Side-chain recognition between a helical minibinder and ribosomal protein uS8

The starting design is an 81-residue minibinder whose two helices lie against the loops and helices of its target, small ribosomal subunit protein uS8.

Target sequence: MSVNDPIADMLTRIRNACMARHATVSIPSSKMKLAIAQILKREGFIQDFTVQEGKPYSTIVITLKYTPDRRPVITGLKRVSKPGLRIYTKRADIPRVRGGLGLSILSTPRGVMAGHEAWQQRVGGEVLCYVW

Starting design: DDDDDEELEEEIEEIEEEIDELYELLFELLPKWRKLLRPPSDDPEETRIYYRLDRIIYKLIREIDELIEEIEELKEELEEQ

This is the structural model for those sequences.
């Protein structure tokens, strides 16, 4: 039985790269990880990402974002392994991350999306991670 | 009694609608705020926009927190009946 958690690996690589103040971080590519990277870019947590085709596998290269005083824009990431709500109907059902300043990322039947996007679409899903 | 419960439920629903409106604005502003690098910036316009968004975002969060506390108090009152 596999005990590998590719999402946790992605989050750990990003965290370590931010703490080391690296300009980029490389992550083995997958459909799920690409969706997460897209959300991080859209929400303003990373500068950009690209996919480098290669062997034995393709790699996501994330350009990390720092303030002018060299503090990472991403201050924390948490792997979450619990079922989300199937339908968000009221604000009380949206996970609060860092008092509202943070981001939740969910896997839903309509795709991987931010928690607030799932709320607006009234779709539930599994919470994958928090970012703040 | 049941009439008091209905009044409490109506009040909770009204507050939940207000919270939803505040969250919609917050979720629109947060990505814009995050995309502006933290001041100081050599661009005075970006600096002004950053601080304006910062004030609005923190005000929204405070208002949402106050409304959530109010809902929690009302829900506790409803459950005690």
């Amino acid at each position: 039985m596999s005990v590998n958690d590719p999402i946790a690996d992605m989050l750990t690589r990003i965290r370590n790269a931010c703490m080391a103040r690296h300009a980029t971080v490389s992550i083995p590519s997958s459909k799920m990880k690409l969706a997460i990277a897209q959300i991080l870019k859209r929400e303003g947590f990373i500068q950009d990402f690209t996919v480098q085709e290669g062997k034995p596998y393709s790699t996501i290269v994330i350009t990390l974002k720092y303030t002018p005083d060299r503090r990472p824009v991403i201050t924390g990431l948490k792997r979450v392994s619990k079922p989300g709500l199937r339908i968000y109907t009221k604000r009380a059902d949206i996970p609060r991350v860092r008092g509202g300043l943070g981001l939740s990322i969910l896997s839903t039947p309509r795709g991987v999306m931010a928690g607030h996007e799932a709320w607006q679409q009234r779709v539930g899903g599994e919470v994958l991670c928090y970012v703040w | 009694d049941d009439d008091d419960d209905e009044e409490l439920e109506e009040e909770i629903e009204e507050i939940e609608e207000e919270i939803d409106e505040l969250y919609e604005l917050l979720f629109e502003l947060l990505p814009k705020w995050r995309k502006l690098l933290r001041p100081p910036s050599d661009d005075p316009e970006e600096t002004r926009i950053y601080y304006r968004l910062d004030r609005i975002i923190y005000k929204l969060i405070r208002e949402i927190d106050e409304l959530i506390e109010e809902i929690e108090e009302l829900k506790e009152e409803l459950e005690e009946q």

On the binder's first helix, D20, Y23, E24 and F27 gather around target W119. Farther along, binder L30 and W33 meet target L101, and binder R34 hydrogen-bonds to the target backbone. The connecting loop lies beside target P68, while the second helix brings I61 to target L101 and D65 to target R96. All structures and effects described here are computed rather than measured, each effect resting on how a structure prediction model scores the interface. Each mutant is built on and compared with the reference, the best design so far.

The first mutant is E24Y+L30A+R34M, all in the first helix. E24 rests on target W119 and L30 on target L101, while R34 hydrogen-bonds to the backbone of target E43 and L101 and forms a salt bridge with E43. The mutant is a far poorer predicted binder, with no reliable placement on the target. Methionine cannot supply arginine's hydrogen bonds and alanine offers less nonpolar surface, but the effects cannot be separated.

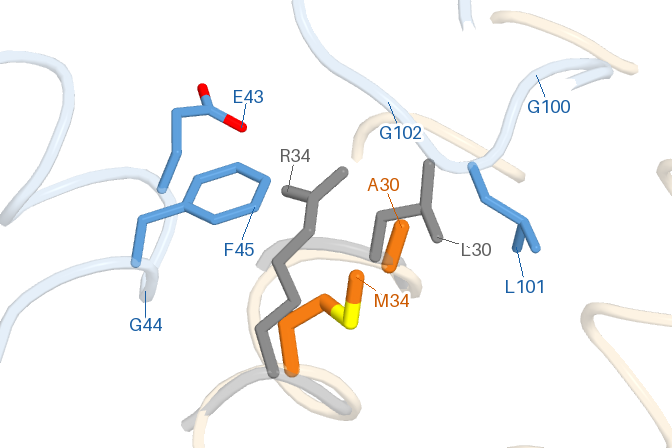
R34M and L30A overlaid on the reference pose near target E43, F45 and L101, with old side chains gray, new ones orange and target residues blue. Throughout, dashed lines are the polar contacts of just the one model drawn; the text goes by what most predictions agree on, which may be fewer bonds.

In F27K+L37M+I61N, three hydrophobic residues change: F27 lies against target I94, H116 and W119, loop residue L37 against target K65 and P68, and I61 against target L101. This mutant is predicted to bind more tightly and becomes the reference. N61 hydrogen-bonds to target R96 and the backbone of G99, M37 meets target P68 and D69, and K27 has no stable partner. The binder also shifts, so that its E16 pairs with target R122 and its I19 settles on target W119 as D20 and E24 withdraw. An amide plausibly suits the target's exposed loop backbone, although the gain belongs to the whole set.

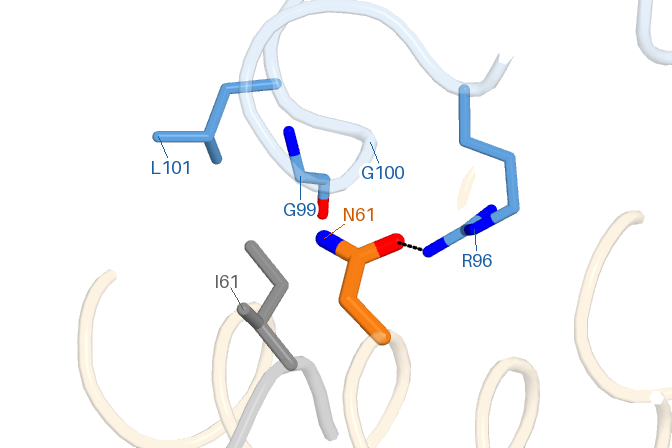
I61N beside target R96, G99, G100 and L101.

E46K reverses a charge in the second helix, at a residue that only grazes target P68. The replacement is predicted to be neutral and is not retained. K46 finds no lasting contact, suggesting that this position is too peripheral for its charge to matter.

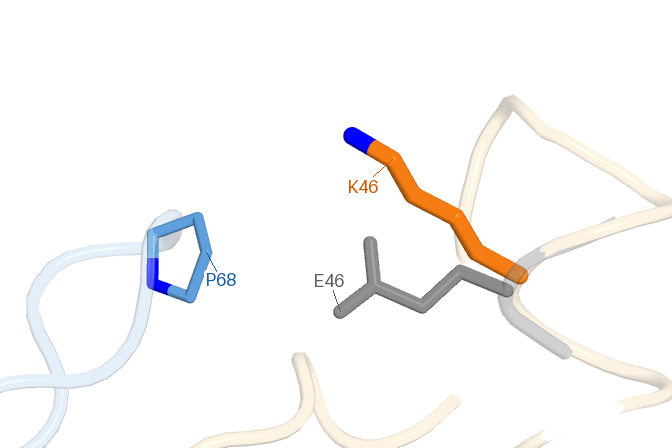
E46K near target P68.

E24W+R34L+R38Y exchanges charged side chains for hydrophobic ones. E24 brushes target Q120, and R38 target D69 and R71, whereas R34 holds its backbone hydrogen bonds and lies against target F45 and V73. The mutant is greatly inferior by the score, and its binding mode is uncertain. Leucine's inability to replace those bonds is a likely contributor.

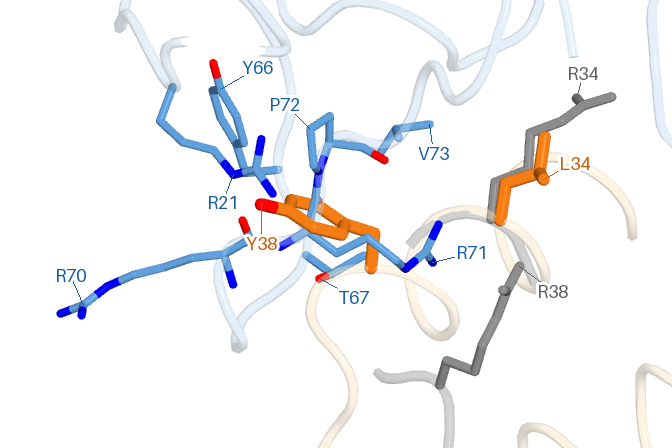
R34L and R38Y overlaid on the reference pose near target T67, R71 and V73.

Y23E replaces a first-helix tyrosine that hydrogen-bonds to target R96 and nestles against target H116, W119 and Q120. It is predicted to be strongly deleterious, and no dependable complex emerges. Glutamate probably cannot cover this partly aromatic surface, and burying its charge would be costly despite the nearby arginine.

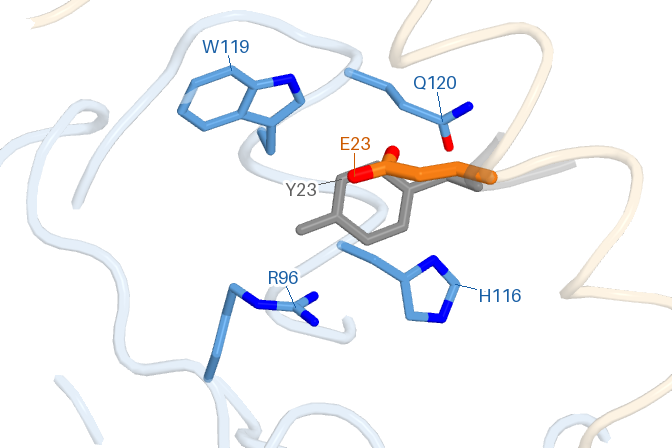
Y23E overlaid on the reference pose among target R96, H116, W119 and Q120.

E24D+R34K+N61I shortens the acid near target Q120, puts lysine where arginine bonds to the backbone of target E43 and L101, and restores isoleucine where asparagine bonds to target R96 and G99. The mutant is predicted to bind much more weakly, without a trustworthy pose. Lysine keeps the charge but lacks arginine's planar array of donors, and isoleucine has no polar group, so either loss could contribute.

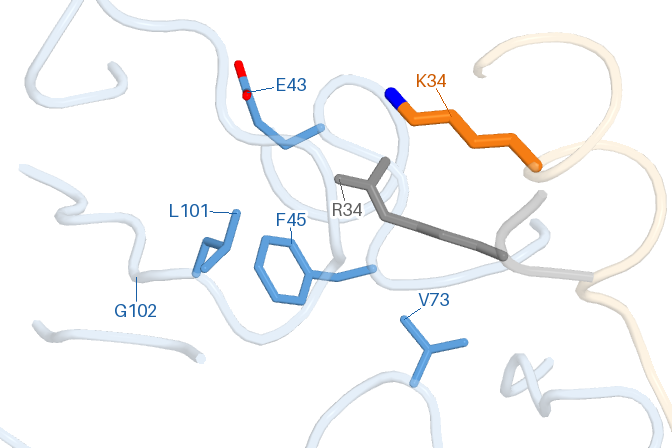
R34K beside target E43, F45, V73 and L101.

E16I removes a first-helix carboxylate that forms salt bridges with target R91 and R122. The result is a poorer predicted binder. I16 leans on target W119, which binder Y23 no longer covers, while binder E13 pairs with target R122 and binder D20 bonds to target Q120. These adjustments apparently repay only part of the lost electrostatic attraction.

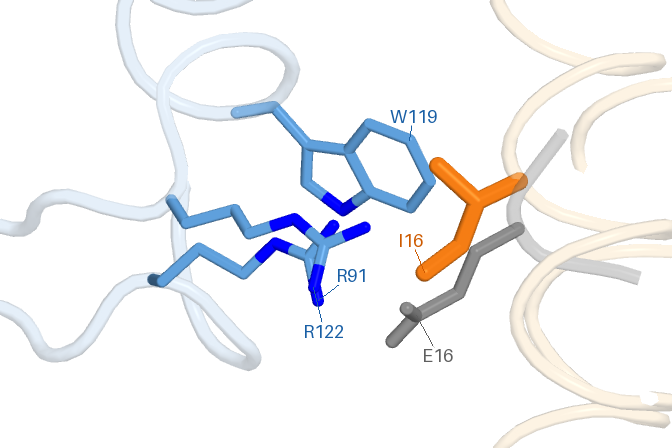
E16I near target R91, W119 and R122.

R38A trims a loop arginine in glancing contact with target D69 and R71. The mutant is equivalent by the score, so the reference stands. A38 still skims target D69, and several contacts elsewhere come and go. The long side chain seems to add little, perhaps because it faces both an acid and a base.

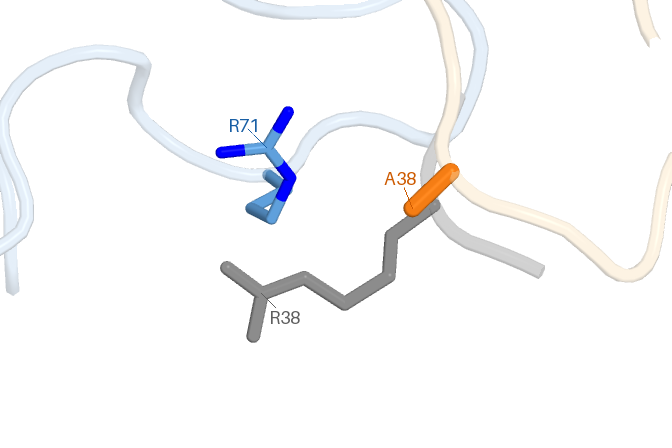
R38A near target R71.

N61Q+D65N+I68R alters the second helix, where N61 bonds to target R96 and G99, D65 forms a salt bridge with R96, and I68 lightly touches target R96 and W119. The combination is predicted to be highly deleterious, leaving the pose unresolved. Removing an acid and adding a base beside the target arginine may be unfavorable, although no single cause is isolated.

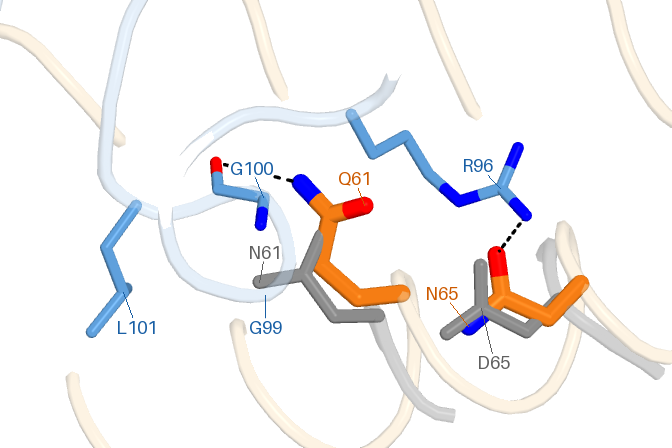
N61Q and D65N beside target R96, G99, G100 and L101.

In K35N+R38A+E66K, binder K35 starts at the fringe of target K65, T67 and P68, binder R38 skirts target D69 and R71, and binder E66 has no regular partner. The mutant is a comparable predicted binder and is not carried forward. N35 and A38 remain marginal and K66 stays unengaged, consistent with tolerant positions outside the core of the interface.

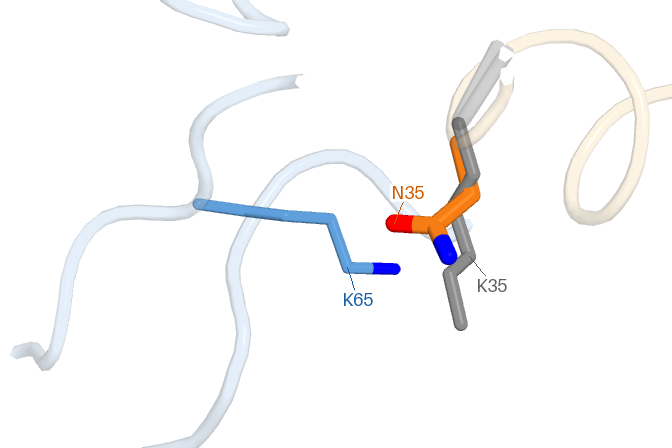
K35N near target K65.

E16Y+D20H+R34W places rings along the first helix. E16 pairs with target R91 and R122, D20 grazes target W119 and Q120, and R34 bonds to the backbone of target E43 and L101. The mutant is far inferior by the score and cannot be positioned with confidence. Polar anchors at both ends of the interface are replaced together, which probably outweighs any packing the rings could offer.

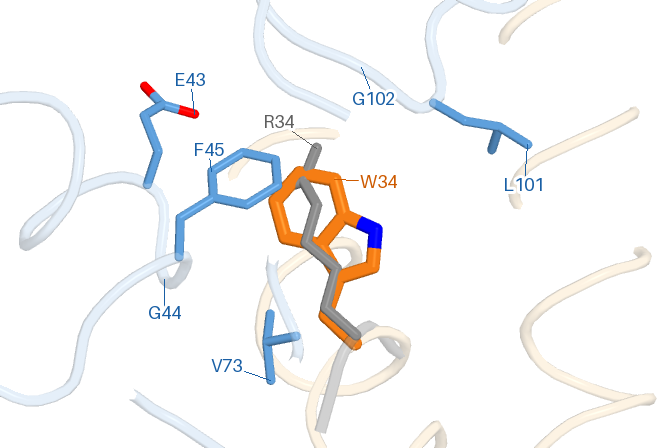
R34W overlaid on the reference pose near target E43, F45, V73 and L101.

E16Q keeps the shape of the glutamate bridging target R91 and R122 but removes its charge. It is predicted to bind far more weakly, with no well-defined pose. Together with E16I, this suggests that the arginines favor an anion. Isoleucine may lose less because it can fall back on packing against target W119.

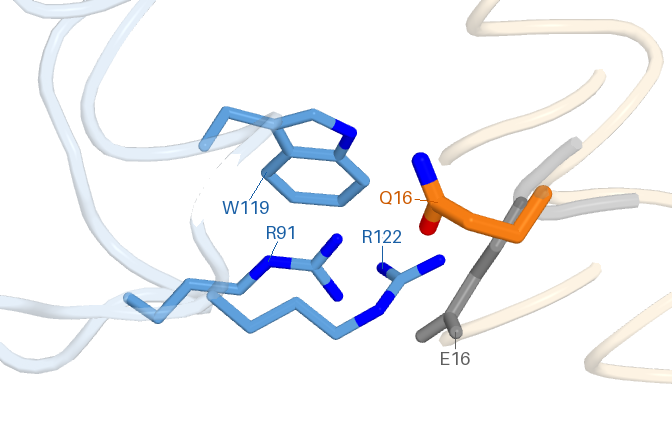
E16Q overlaid on the reference pose near target R91, W119 and R122.

N61D makes the converse change, amide to acid, at the residue bonded to target R96 and the G99 backbone. This is a much poorer predicted binder, and its contacts cannot be assigned. Aspartate might attract the arginine, but its side chain cannot donate a hydrogen bond, which the carbonyls of the target loop may require of a polar neighbor.

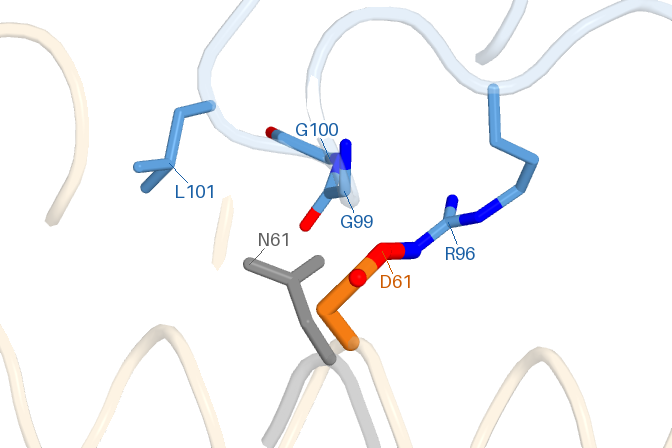
N61D beside target R96, G99, G100 and L101.

K35A+R38G+N61Q cuts back side chains that skim target K65 and R71, respectively, and lengthens the amide bonded to target R96 and G99. The mutant is inferior by the score. Q61 still bonds to target R96 but switches to the backbone of G100, and binder L30 loses target L101. Since other replacements at binder positions 35 and 38 are tolerated, the longer amide is a reasonable suspect, though glycine could also loosen the binder's loop.

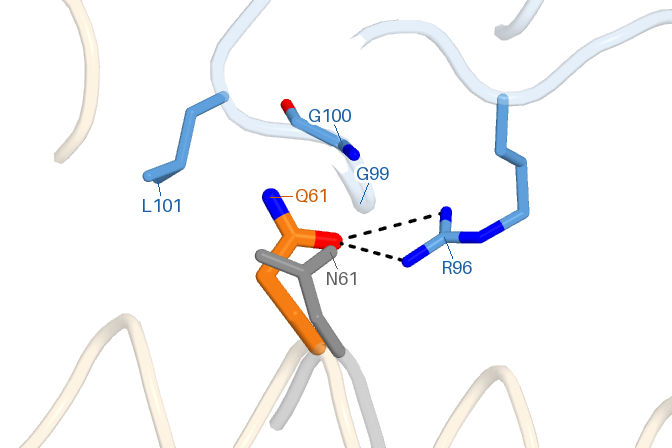
N61Q beside target R96, G99, G100 and L101.

N61G deletes the side chain that bonds to target R96 and fits against target G99 and G100. The replacement is predicted to be severely deleterious, and no convincing pose remains. The binder backbone alone seems insufficient here, and glycine may also destabilize the second helix.

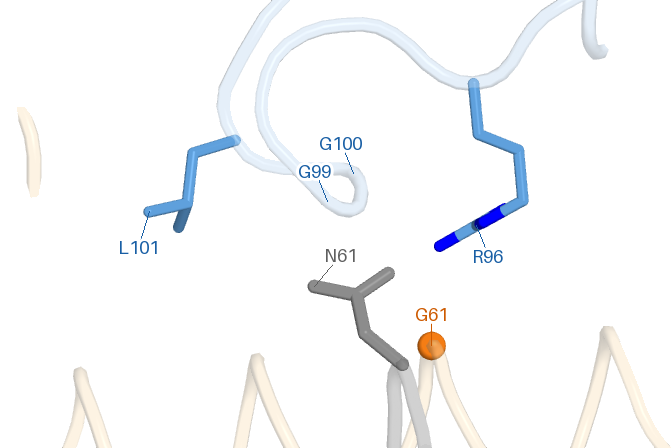
N61G beside target R96, G99, G100 and L101.

Y23M substitutes a flexible nonpolar chain for the ring that contacts target H116, W119 and Q120 and hydrogen-bonds to target R96. The mutant is predicted to bind more weakly. M23 keeps target H116 and W119 but loses Q120 and R96. The penalty is smaller than with glutamate, suggesting that nonpolar coverage matters and that a broad ring provides it best.

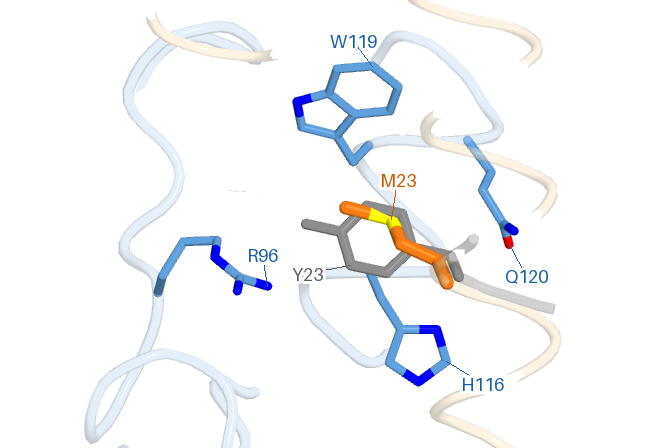
Y23M among target R96, H116, W119 and Q120.

I19A shrinks a first-helix residue resting on target W119. The mutant is a better predicted binder and becomes the reference. A19 still touches the tryptophan, binder K27 gains target H116, and binder P31 gains target E43. Binder Y23 gives up its hydrogen bond to target R96, so that bond appears dispensable. A methyl group may let the helix seat more comfortably against the bulky indole than a branched side chain does.

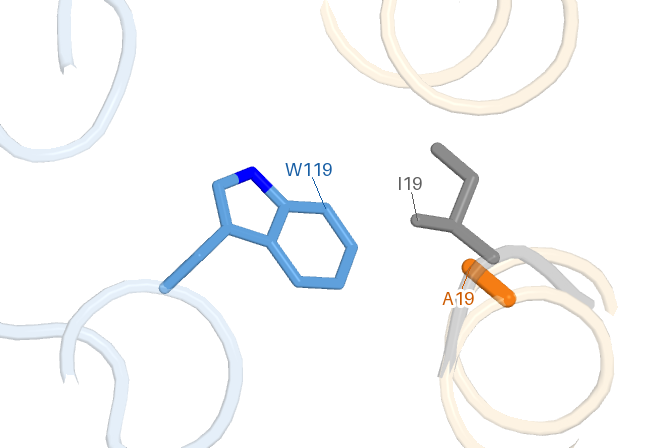
I19A against target W119.

D1G+D20N+I56K changes the binder's N-terminus and a residue in each helix. D1 and I56 make no persistent target contact, and D20 only brushes target W119 and Q120. The combination is predicted to be beneficial and is retained. G1 and K56 remain unengaged and N20 marginal, while binder E13 gains a salt bridge with target R122. Contacts at the replaced positions do not explain the improvement.

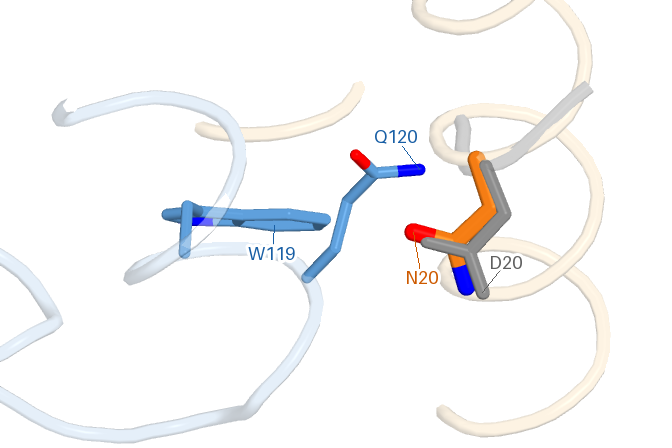
D20N near target W119 and Q120.

The best design overall is thus D1G+I19A+D20N+F27K+L37M+I56K+I61N. It is far superior to the starting design by the score, and its interface is modelled with confidence.

Final design: GDDDDEELEEEIEEIEEEANELYELLKELLPKWRKLMRPPSDDPEETRIYYRLDRKIYKLNREIDELIEEIEELKEELEEQ

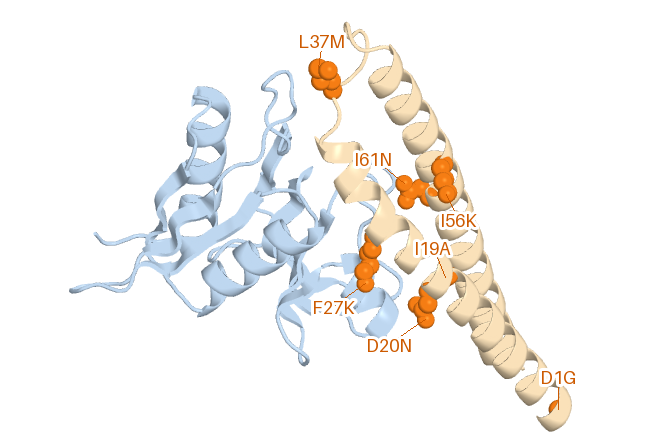
The final complex, with the target pale blue, the binder pale orange and side chains that differ from the start as orange spheres.

The predictions favor a binder that combines fitted nonpolar packing with precisely placed polar groups. Single replacements support an acid at binder position 16 facing target R91 and R122, a small residue at 19 against target W119, and an aromatic ring at 23 across target H116 and W119. At binder position 61 they favor asparagine, whose short amide reaches target R96 and the adjoining glycine-rich loop. Arginine at binder position 34 also appears important, since every mutant lacking it is a far poorer predicted binder, although it is never replaced alone. Evidence is less direct for binder D65 opposite target R96, and for binder L30 and W33 on target L101.

Binder positions 35, 38, 46 and 66 tolerate change without predicted gain. The changes to avoid, on these predictions, are neutralizing position 16, removing the ring at 23, and disturbing the hydrogen-bond donors at 34 and 61, even with replacements that look conservative.